Side-chain replacements in an antibody Fv against a Burkholderia nucleotide pyrophosphohydrolase

The target is a Burkholderia nucleotide pyrophosphohydrolase, possibly just one domain of it: MMAEEKKVLPRPLNPGEEQLQLPENPTLHDFQDYVVKLKEIRGFKNEKKNAFILLTKELGDLAQAMRETWPDNENLSPDTQHVIGLKLADIFVYLLDLASQHDVSLEPAFREREEINKRREWDAAHRA

The starting Fv, numbered sequentially along each chain, is: VH: EVQLVESGGGLVQPGGSLRLSCSASGFTFSDYTMHWVRQVPGKGLVWISFTSRTGRSTAYADSVRGRFIISRDNAKNTLYLEMNNLRGEDTAVYYCARWGFLLNDWGQGTLVTVSS VL: DIQLTQSPDSLAVSLGERATINCKSSQSLLRKLVKLNALNWYQQRPGQPPRLLIHWAYLRASGVPDRFSGSGFGTDFTLTITSLQAEDVAIYYCQQFKGKVYTFGQGTKLEIK

Predicted complex (target, then binder):
């Protein structure tokens, strides 16, 4: 049997990390800006490839968490909801990071995609 | 400011029914899982039930399953607990609580007394 | 259901000293996908609803002083209060959220000696 993780104490914050905050009712720009700042404070390098790899790992973890609701389990337990929420937040951080690393502002991109989609013909797979 | 206000408690005979309400304000009610927790005066906390943000998922403690029904009306920002076939051991202060990723908000509680 | 047993049931500690409260779970509370233990600690002062102190076994909730700390893993967890103050007189509960139903420990009453 693999040993369980030992007691974990909270790490000390990096310099400047306690000032890292989201404003009330944050915009997508605010989220992107937050992620840029957290990378600087935590010393994360420019790693587009690595960020994408980590995103795919988190998608896999999300899929595993979602399997707890399959096949006929329509009741989402608070524990599973909590885990799914944390994994979705992890995925969101990597999406924000990839957007910022490619000089993409997510809000305008989303607005343009939706204008295109309003005129799009959808196939059966999307309607399912 | 987050506020949760329970109402509908009172004295009821064994075998009777009672409906509790919890009025929510100061946050987007429809974004959060809501819970009922009870506490017999002078005793510990006992979790009763939860409902997901849409009301689609629910769960109950064994002691109340089949007798209590949790529900919510997101248009009215209100959580409900319908209590049927009440017993003496259901006597307690009933709290509604907002539990998401960090449970921080509890109401003041409403007392339910089941006595003949 | 996952059962939680706290110890001691009550304790009296002098102002400025350390209080230690233990919580033992009948099953592991480890959520492997997130590598976190699904255990909270609550404080309930007389006549008040409970207040969250510690989330995921060790994370202090917003507004909770540094003198409160949580630790533990799997089935064994500890709440530690250093530099005890008069306002810390309360009943403390551990609570698990790994199971399909939540459960609380029986509570530990903390008093000033």
């Amino acid at each position: 049997m693999m040993a369980e993780e030992k007691k974990v104490l909270p790490r000390p914050l990096n310099p400047g990390e306690e000032q890292l905050q989201l404003p009330e009712n944050p915009t997508l720009h605010d989220f992107q800006d937050y992620v840029v700042k957290l990378k600087e404070i935590r010393g994360f390098k420019n790693e587009k490839k690595n960020a994408f790899i980590l995103l795919t790992k988190e998608l896999g973890d999300l899929a595993q968490a979602m399997r707890e609701t399959w096949p006929d389990n329509e009741n989402l337990s608070p524990d599973t909801q909590h885990v799914i929420g944390l994994k979705l937040a992890d995925i969101f951080v990597y999406l924000l990071d990839l957007a910022s690393q490619h000089d993409v502002s997510l809000e305008p991109a989303f607005r343009e995609r939706e204008e295109i989609n309003k005129r799009r013909e959808w196939d059966a797979a999307h309607r399912a | 400011e987050v506020q949760l206000v329970e109402s509908g408690g009172g004295l009821v005979q064994p075998g009777g029914s009672l409906r509790l309400s919890c009025s929510a304000s100061g946050f987007t009610f429809s974004d959060y899982t809501m819970h009922w927790v009870r506490q017999v005066p002078g005793k510990g906390l006992v979790w009763i039930s939860f409902t997901s943000r849409t009301g689609r998922s629910t769960a109950y403690a064994d002691s109340v399953r089949g007798r209590f029904i949790i529900s919510r009306d997101n248009a009215k920002n209100t959580l409900y607990l319908e209590m049927n076939n009440l017993r003496g051991e259901d006597t307690a202060v009933y709290y509604c609580a907002r539990w998401g990723f960090l449970l921080n908000d509890w109401g003041q509680g409403t007392l339910v007394t089941v006595s003949s | 259901d996952i059962q939680l047993t706290q110890s001691p049931d009550s304790l009296a500690v002098s102002l400025g000293e350390r209080a230690t409260i233990n919580c033992k779970s009948s099953q592991s509370l480890l959520r492997k996908l997130v590598k976190l233990n699904a255990l909270n600690w609550y404080q309930q002062r007389p006549g008040q609803p409970p207040r969250l102190l510690i989330h995921w076994a060790y994370l202090r909730a917003s507004g909770v002083p540094d003198r409160f700390s949580g630790s533990g893993f799997g089935t064994d967890f500890t709440l530690t209060i250093t530099s005890l103050q008069a306002e810390d007189v309360a009943i403390y509960y551990c609570q698990q959220f790994k199971g399909k139903v939540y459960t609380f420990g029986q509570g530990t009453k903390l008093e000033i000696k």

All structures and binding effects here come from computation, not measurement.

Given heavy T33S and heavy W99D, the first design is expected to bind about as well as the starting Fv. In CDR-H1, serine keeps threonine's hydrogen bond to target Q81. In CDR-H3, the tryptophan has no consistent contact, whereas aspartate hydrogen-bonds to target H82. That gain may be offset by losses elsewhere, including light W56 against H82 and the bond from heavy S57 to the target L76 backbone. The starting Fv stays the best design so far.

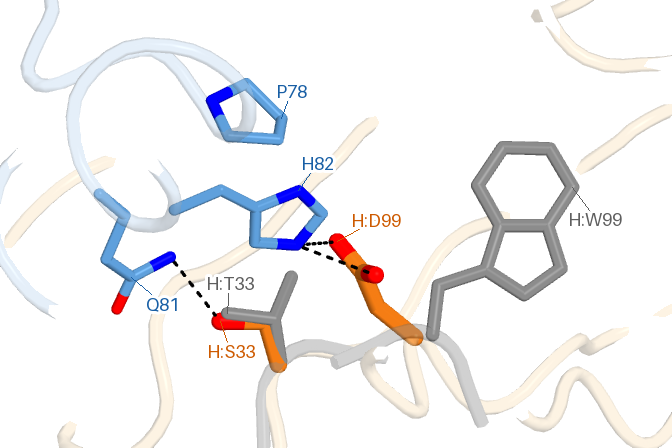
Heavy T33S and W99D near target P78, Q81 and H82, with old side chains in gray, new ones in orange and target residues in blue. Here and below, any dashes link polar atoms that lie close in one sampled model; the description keeps to bonds found in a majority of the models.

With light L33F in place, the binder is predicted to do far worse than the best design so far. This CDR-L1 leucine rests against Q64 and A65 on a target helix. The phenylalanine version yields no reliable bound structure, so crowding by the ring is only a guess. Leucine stays.

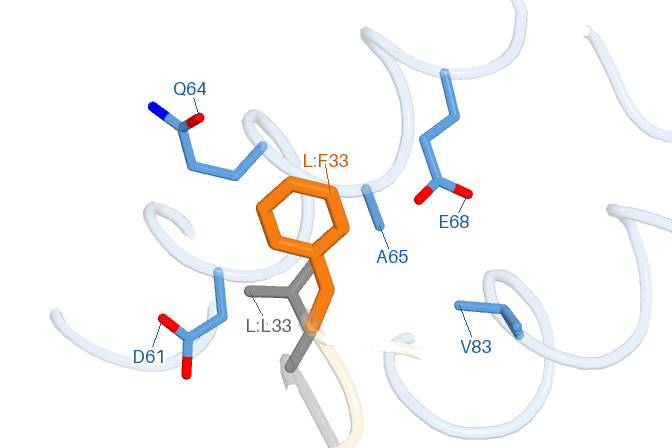
Light L33F beside target D61, Q64, A65, E68 and V83.

Light L33K greatly weakens predicted binding. Again, the complex is too uncertain to show what becomes of the contacts with target Q64 and A65. A charged side chain may be a poor substitute for leucine's nonpolar surface, even with acidic residues nearby. The replacement is dropped.

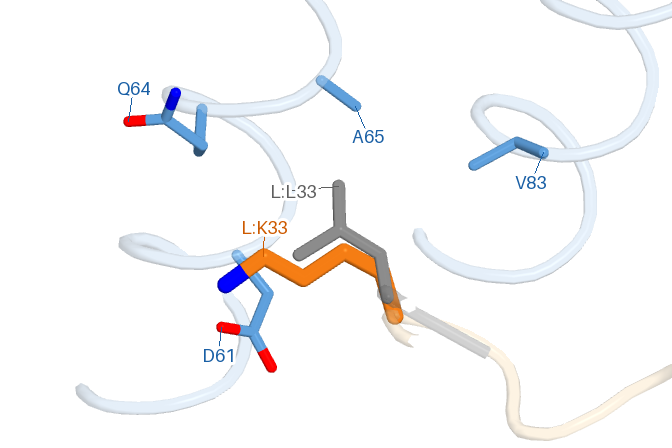
Light L33K beside target D61, Q64, A65 and V83.

For heavy W99D together with heavy G100A, the computed effect on binding is favorable. Aspartate again supplies a hydrogen bond to target H82 that tryptophan lacks. The glycine only grazes H82, and alanine has no lasting contact, though it might restrict the loop's flexibility. Elsewhere, light Y102 gains a bond to the target D79 backbone, and heavy F101 leaves target G85. Neither replacement is tested alone, so the credit belongs to the pair, and this becomes the best design so far.

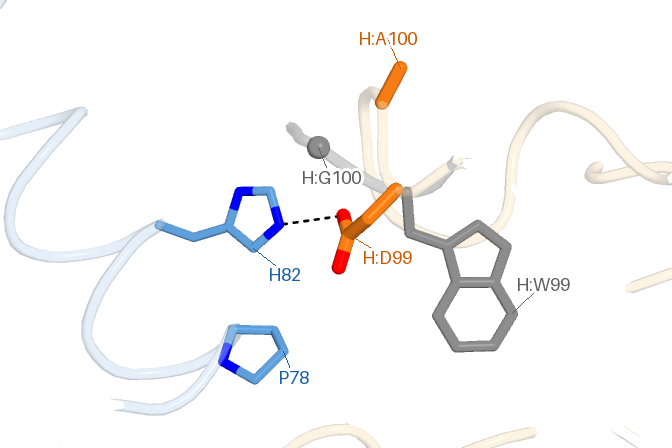
Heavy W99D and G100A with target P78 and H82.

Given light V34I, the design is expected to fall short of the best design so far. This CDR-L1 valine sits against the hydrophobic pair of target V83 and L86. Isoleucine holds only V83, and the bond from light Y102 to the target D79 backbone disappears too. Even an extra methylene seems to disturb the fit, so valine is kept.

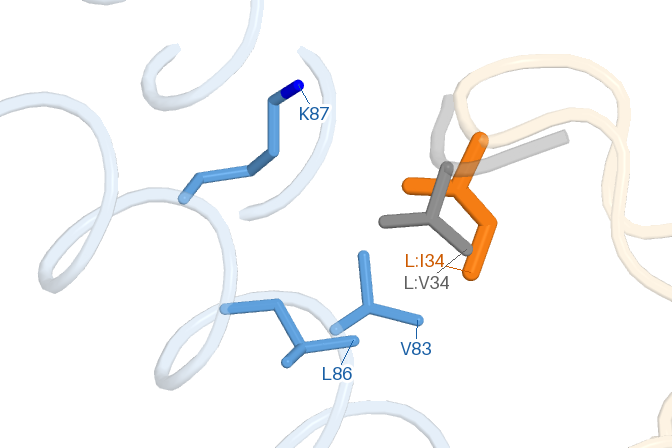
Light V34I with target V83, L86 and K87.

With light Y58I, the modelled binder underperforms the best design so far. In CDR-L2, either side chain lies against V8 and P10 in the target's N-terminal loop. Light F73 gains contact with V8, while light K100 loses target S77. These shifts don't clearly explain the result, though a flat aromatic ring often suits a proline neighbor. Tyrosine remains.

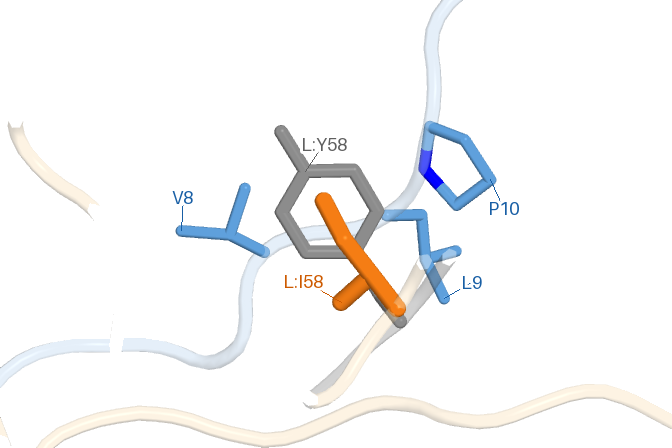
Light Y58I alongside target V8, L9 and P10.

Light Y102I improves predicted binding. The CDR-L3 tyrosine leans on target P78 and hydrogen-bonds to the D79 backbone, whereas isoleucine only brushes P78. The contacts don't account for the gain, although a smaller side chain may let this part of the target settle more comfortably. The replacement is carried forward into the best design so far.

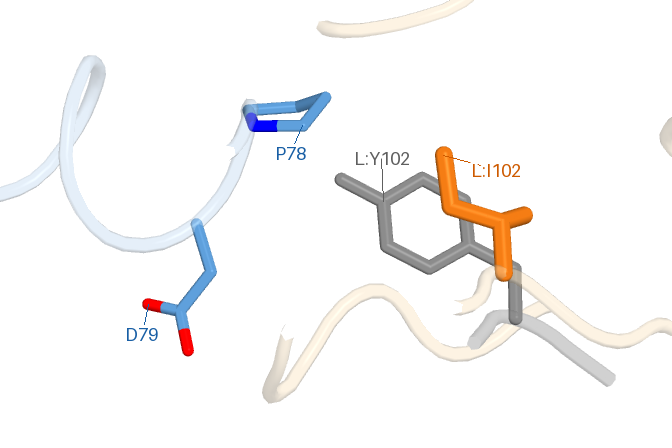
Light Y102I next to target P78 and D79.

When light L33F is tried on this updated background, the prediction is unfavorable. Leucine here touches target Q64, A65 and V83, and phenylalanine keeps Q64 and A65 but trades V83 for E68. New contacts form elsewhere, from heavy S57 and T58 to target N75 and from light K100 to target D72, though K100 loses its bond to the E74 backbone. The ring probably fits this spot less well than an aliphatic side chain, and it is not kept.

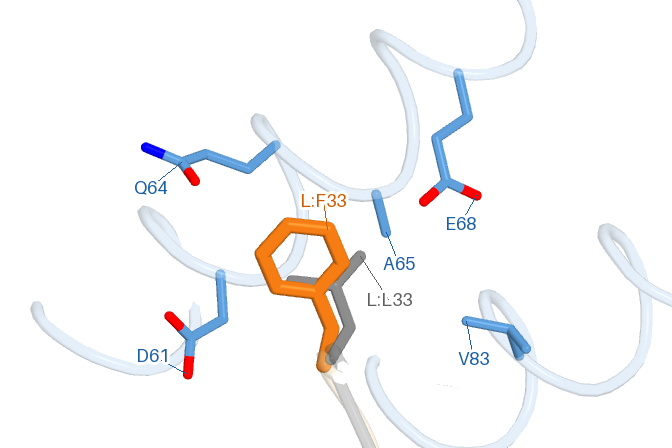
Light L33F among target D61, Q64, A65, E68 and V83.

Given light R31N, the design is expected to bind less well than the best design so far. This CDR-L1 arginine forms salt bridges with target E68 and D79 and also lies against D79 and V83. Asparagine keeps V83 and hydrogen-bonds to D79, but it is short and uncharged, and both salt bridges go. Heavy H35, F50 and S57 also lose contacts along target L76 to P78. The lost charge pairing is a likely cause, and arginine stays.

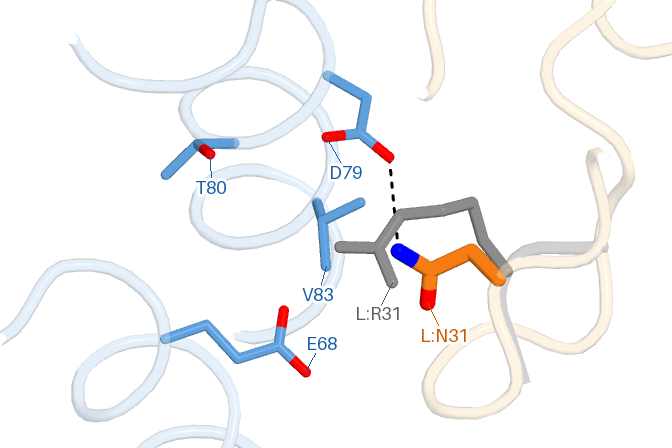
Light R31N facing target E68, D79, T80 and V83.

With light R31H in place, the binder is predicted to trail the best design so far. Histidine still touches target D79 and V83 but forms neither salt bridge, and neighboring light L33 slips off V83. Histidine is shorter than arginine and mostly neutral at physiological pH, which probably makes it a poor partner for these acids. It is set aside.

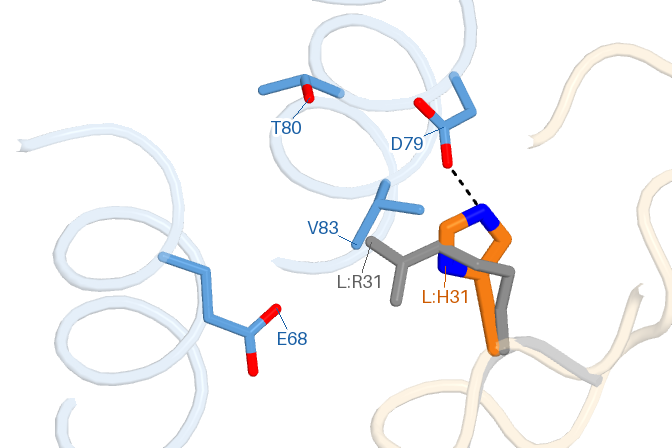
Light R31H facing target E68, D79, T80 and V83.

Heavy F50R sharply weakens modelled binding. The CDR-H2 phenylalanine lies against target S77 and P78. Arginine keeps P78 and bonds to the L76 backbone, but heavy S57 loses its hold on L76 and heavy H35 leaves P78. A flexible, charged side chain seems to unsettle neighbors that fit well around the ring, so phenylalanine is retained.

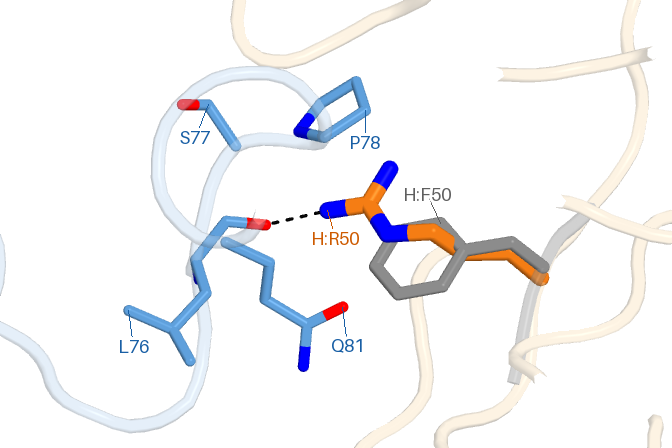
Heavy F50R with target L76, S77, P78 and Q81.

For light V34Y, the computed effect is strongly unfavorable. Tyrosine reaches further than valine, touching target L86 and K87 and hydrogen-bonding to D90 and the L86 backbone. However, it gives up V83, as does light L33, which gains D61. Taken with the isoleucine result, this suggests that sitting compactly against both V83 and L86 matters more than adding polar bonds. Valine again stays.

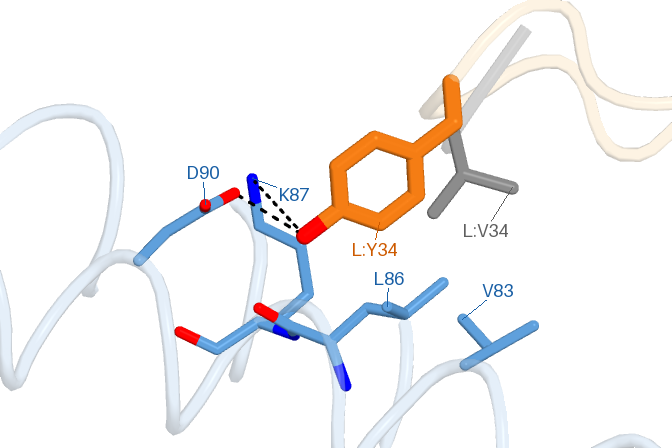
Light V34Y with target V83, L86, K87 and D90.

Given light R31L, the design is expected to bind more weakly than the best design so far. Leucine preserves the close contact with target D79 and V83 but cannot pair with their acidic surroundings. Asparagine, histidine and leucine all forfeit the salt bridges to E68 and D79, which points to arginine's charge and reach as the useful features. Arginine is kept.

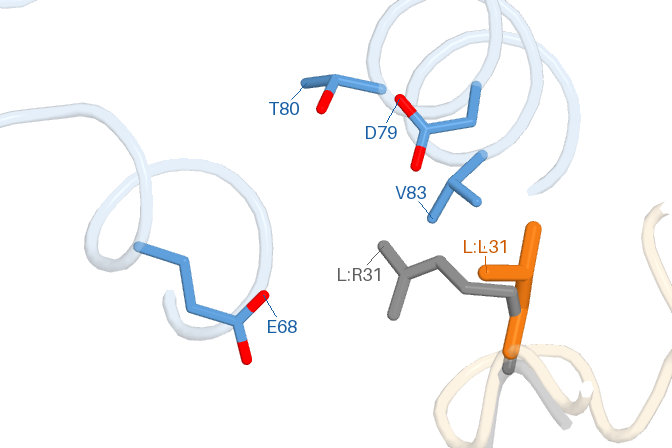
Light R31L facing target E68, D79, T80 and V83.

With heavy T33S alone, the binder is predicted to outperform the best design so far. The hydrogen bond to target Q81 persists. Heavy F50 now reaches Q81 too, and heavy S57 touches and hydrogen-bonds to target N75, while light R31 loses V83 and light K100 loses E74 and N75. Removing the methyl may let the heavy chain sit closer. Its earlier neutral pairing with W99D, on the starting Fv, suggests that context matters. This is now the best design so far.

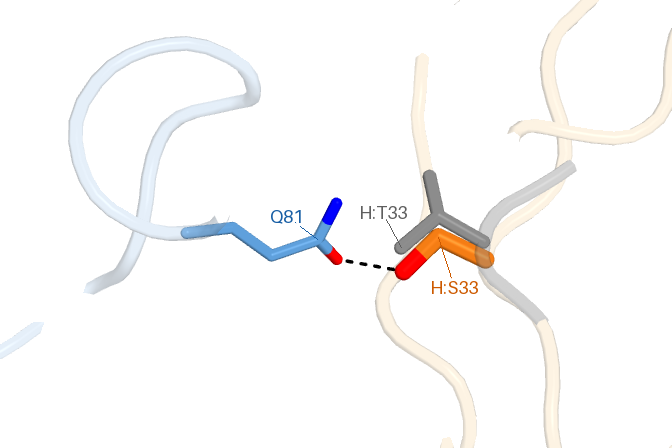
Heavy T33S beside target Q81.

Light L33V has essentially no effect on predicted binding. Valine keeps target Q64 and V83, gives up A65 and picks up D61 and K87. The position appears to accept a smaller aliphatic residue more readily than a ring or a charge. With no clear gain, leucine stays.

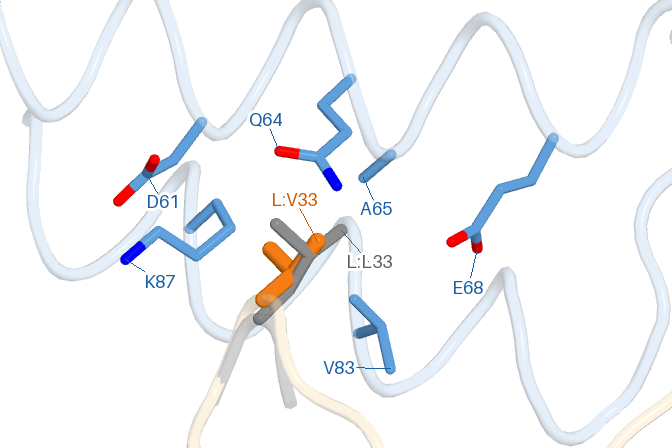
Light L33V among target D61, Q64, A65, E68, V83 and K87.

For heavy L102P, the predicted effect is unfavorable. This CDR-H3 leucine presses against target H82, which proline hardly reaches. Heavy F101 moves onto H82, but heavy F50 and D99 lose their contacts with target Q81, and heavy S57 loses its bond to N75. Proline's short, rigid ring may both remove useful surface and reshape the loop, and it is dropped.

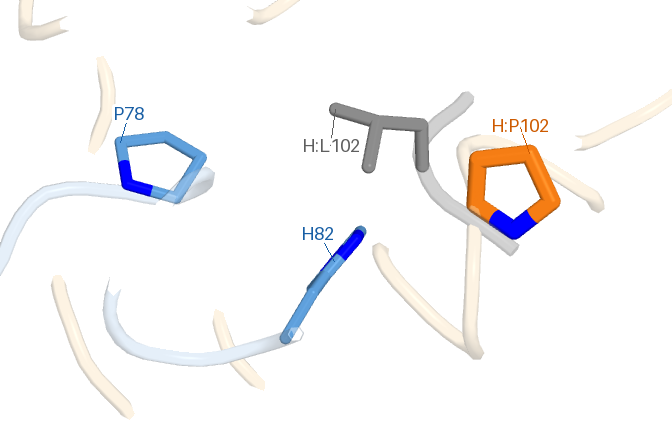
Heavy L102P near target P78 and H82.

The best design overall carries heavy T33S, W99D and G100A plus light Y102I. It is predicted to bind far better than the starting Fv, with a confidently modelled interface: VH: EVQLVESGGGLVQPGGSLRLSCSASGFTFSDYSMHWVRQVPGKGLVWISFTSRTGRSTAYADSVRGRFIISRDNAKNTLYLEMNNLRGEDTAVYYCARDAFLLNDWGQGTLVTVSS VL: DIQLTQSPDSLAVSLGERATINCKSSQSLLRKLVKLNALNWYQQRPGQPPRLLIHWAYLRASGVPDRFSGSGFGTDFTLTITSLQAEDVAIYYCQQFKGKVITFGQGTKLEIK

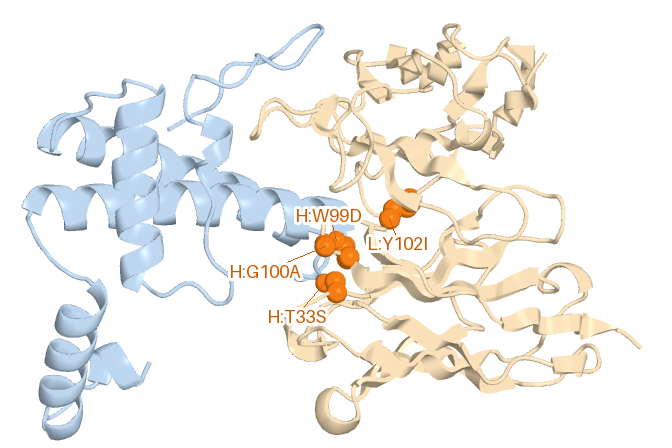
The whole final complex, with the target in pale blue, the binder in pale orange and side chains that differ from the start as orange spheres.

The predictions favor a binder that grips the target from N75 to L86 and reaches the neighboring helix at Q64 to E68. Target Q81 and H82 suit small hydrogen-bonding partners, namely serine at heavy 33 and aspartate at heavy 99 (favored together with alanine at heavy 100), with leucine at heavy 102 against H82. Around target P78, they prefer phenylalanine at heavy 50 and isoleucine over tyrosine at light 102, while heavy S57 and T58 hold the loop around N75.

On the light chain, the predictions favor arginine at 31 for target E68 and D79, leucine or valine at 33 for Q64 and V83, valine at 34 for V83 and L86, and tyrosine at 58 for P10. They disfavor losing the charge at light 31, putting a ring or a charge at light 33, enlarging light 34, and placing arginine at heavy 50 or proline at heavy 102. New hydrogen bonds do not appear to pay when they cost an existing close fit.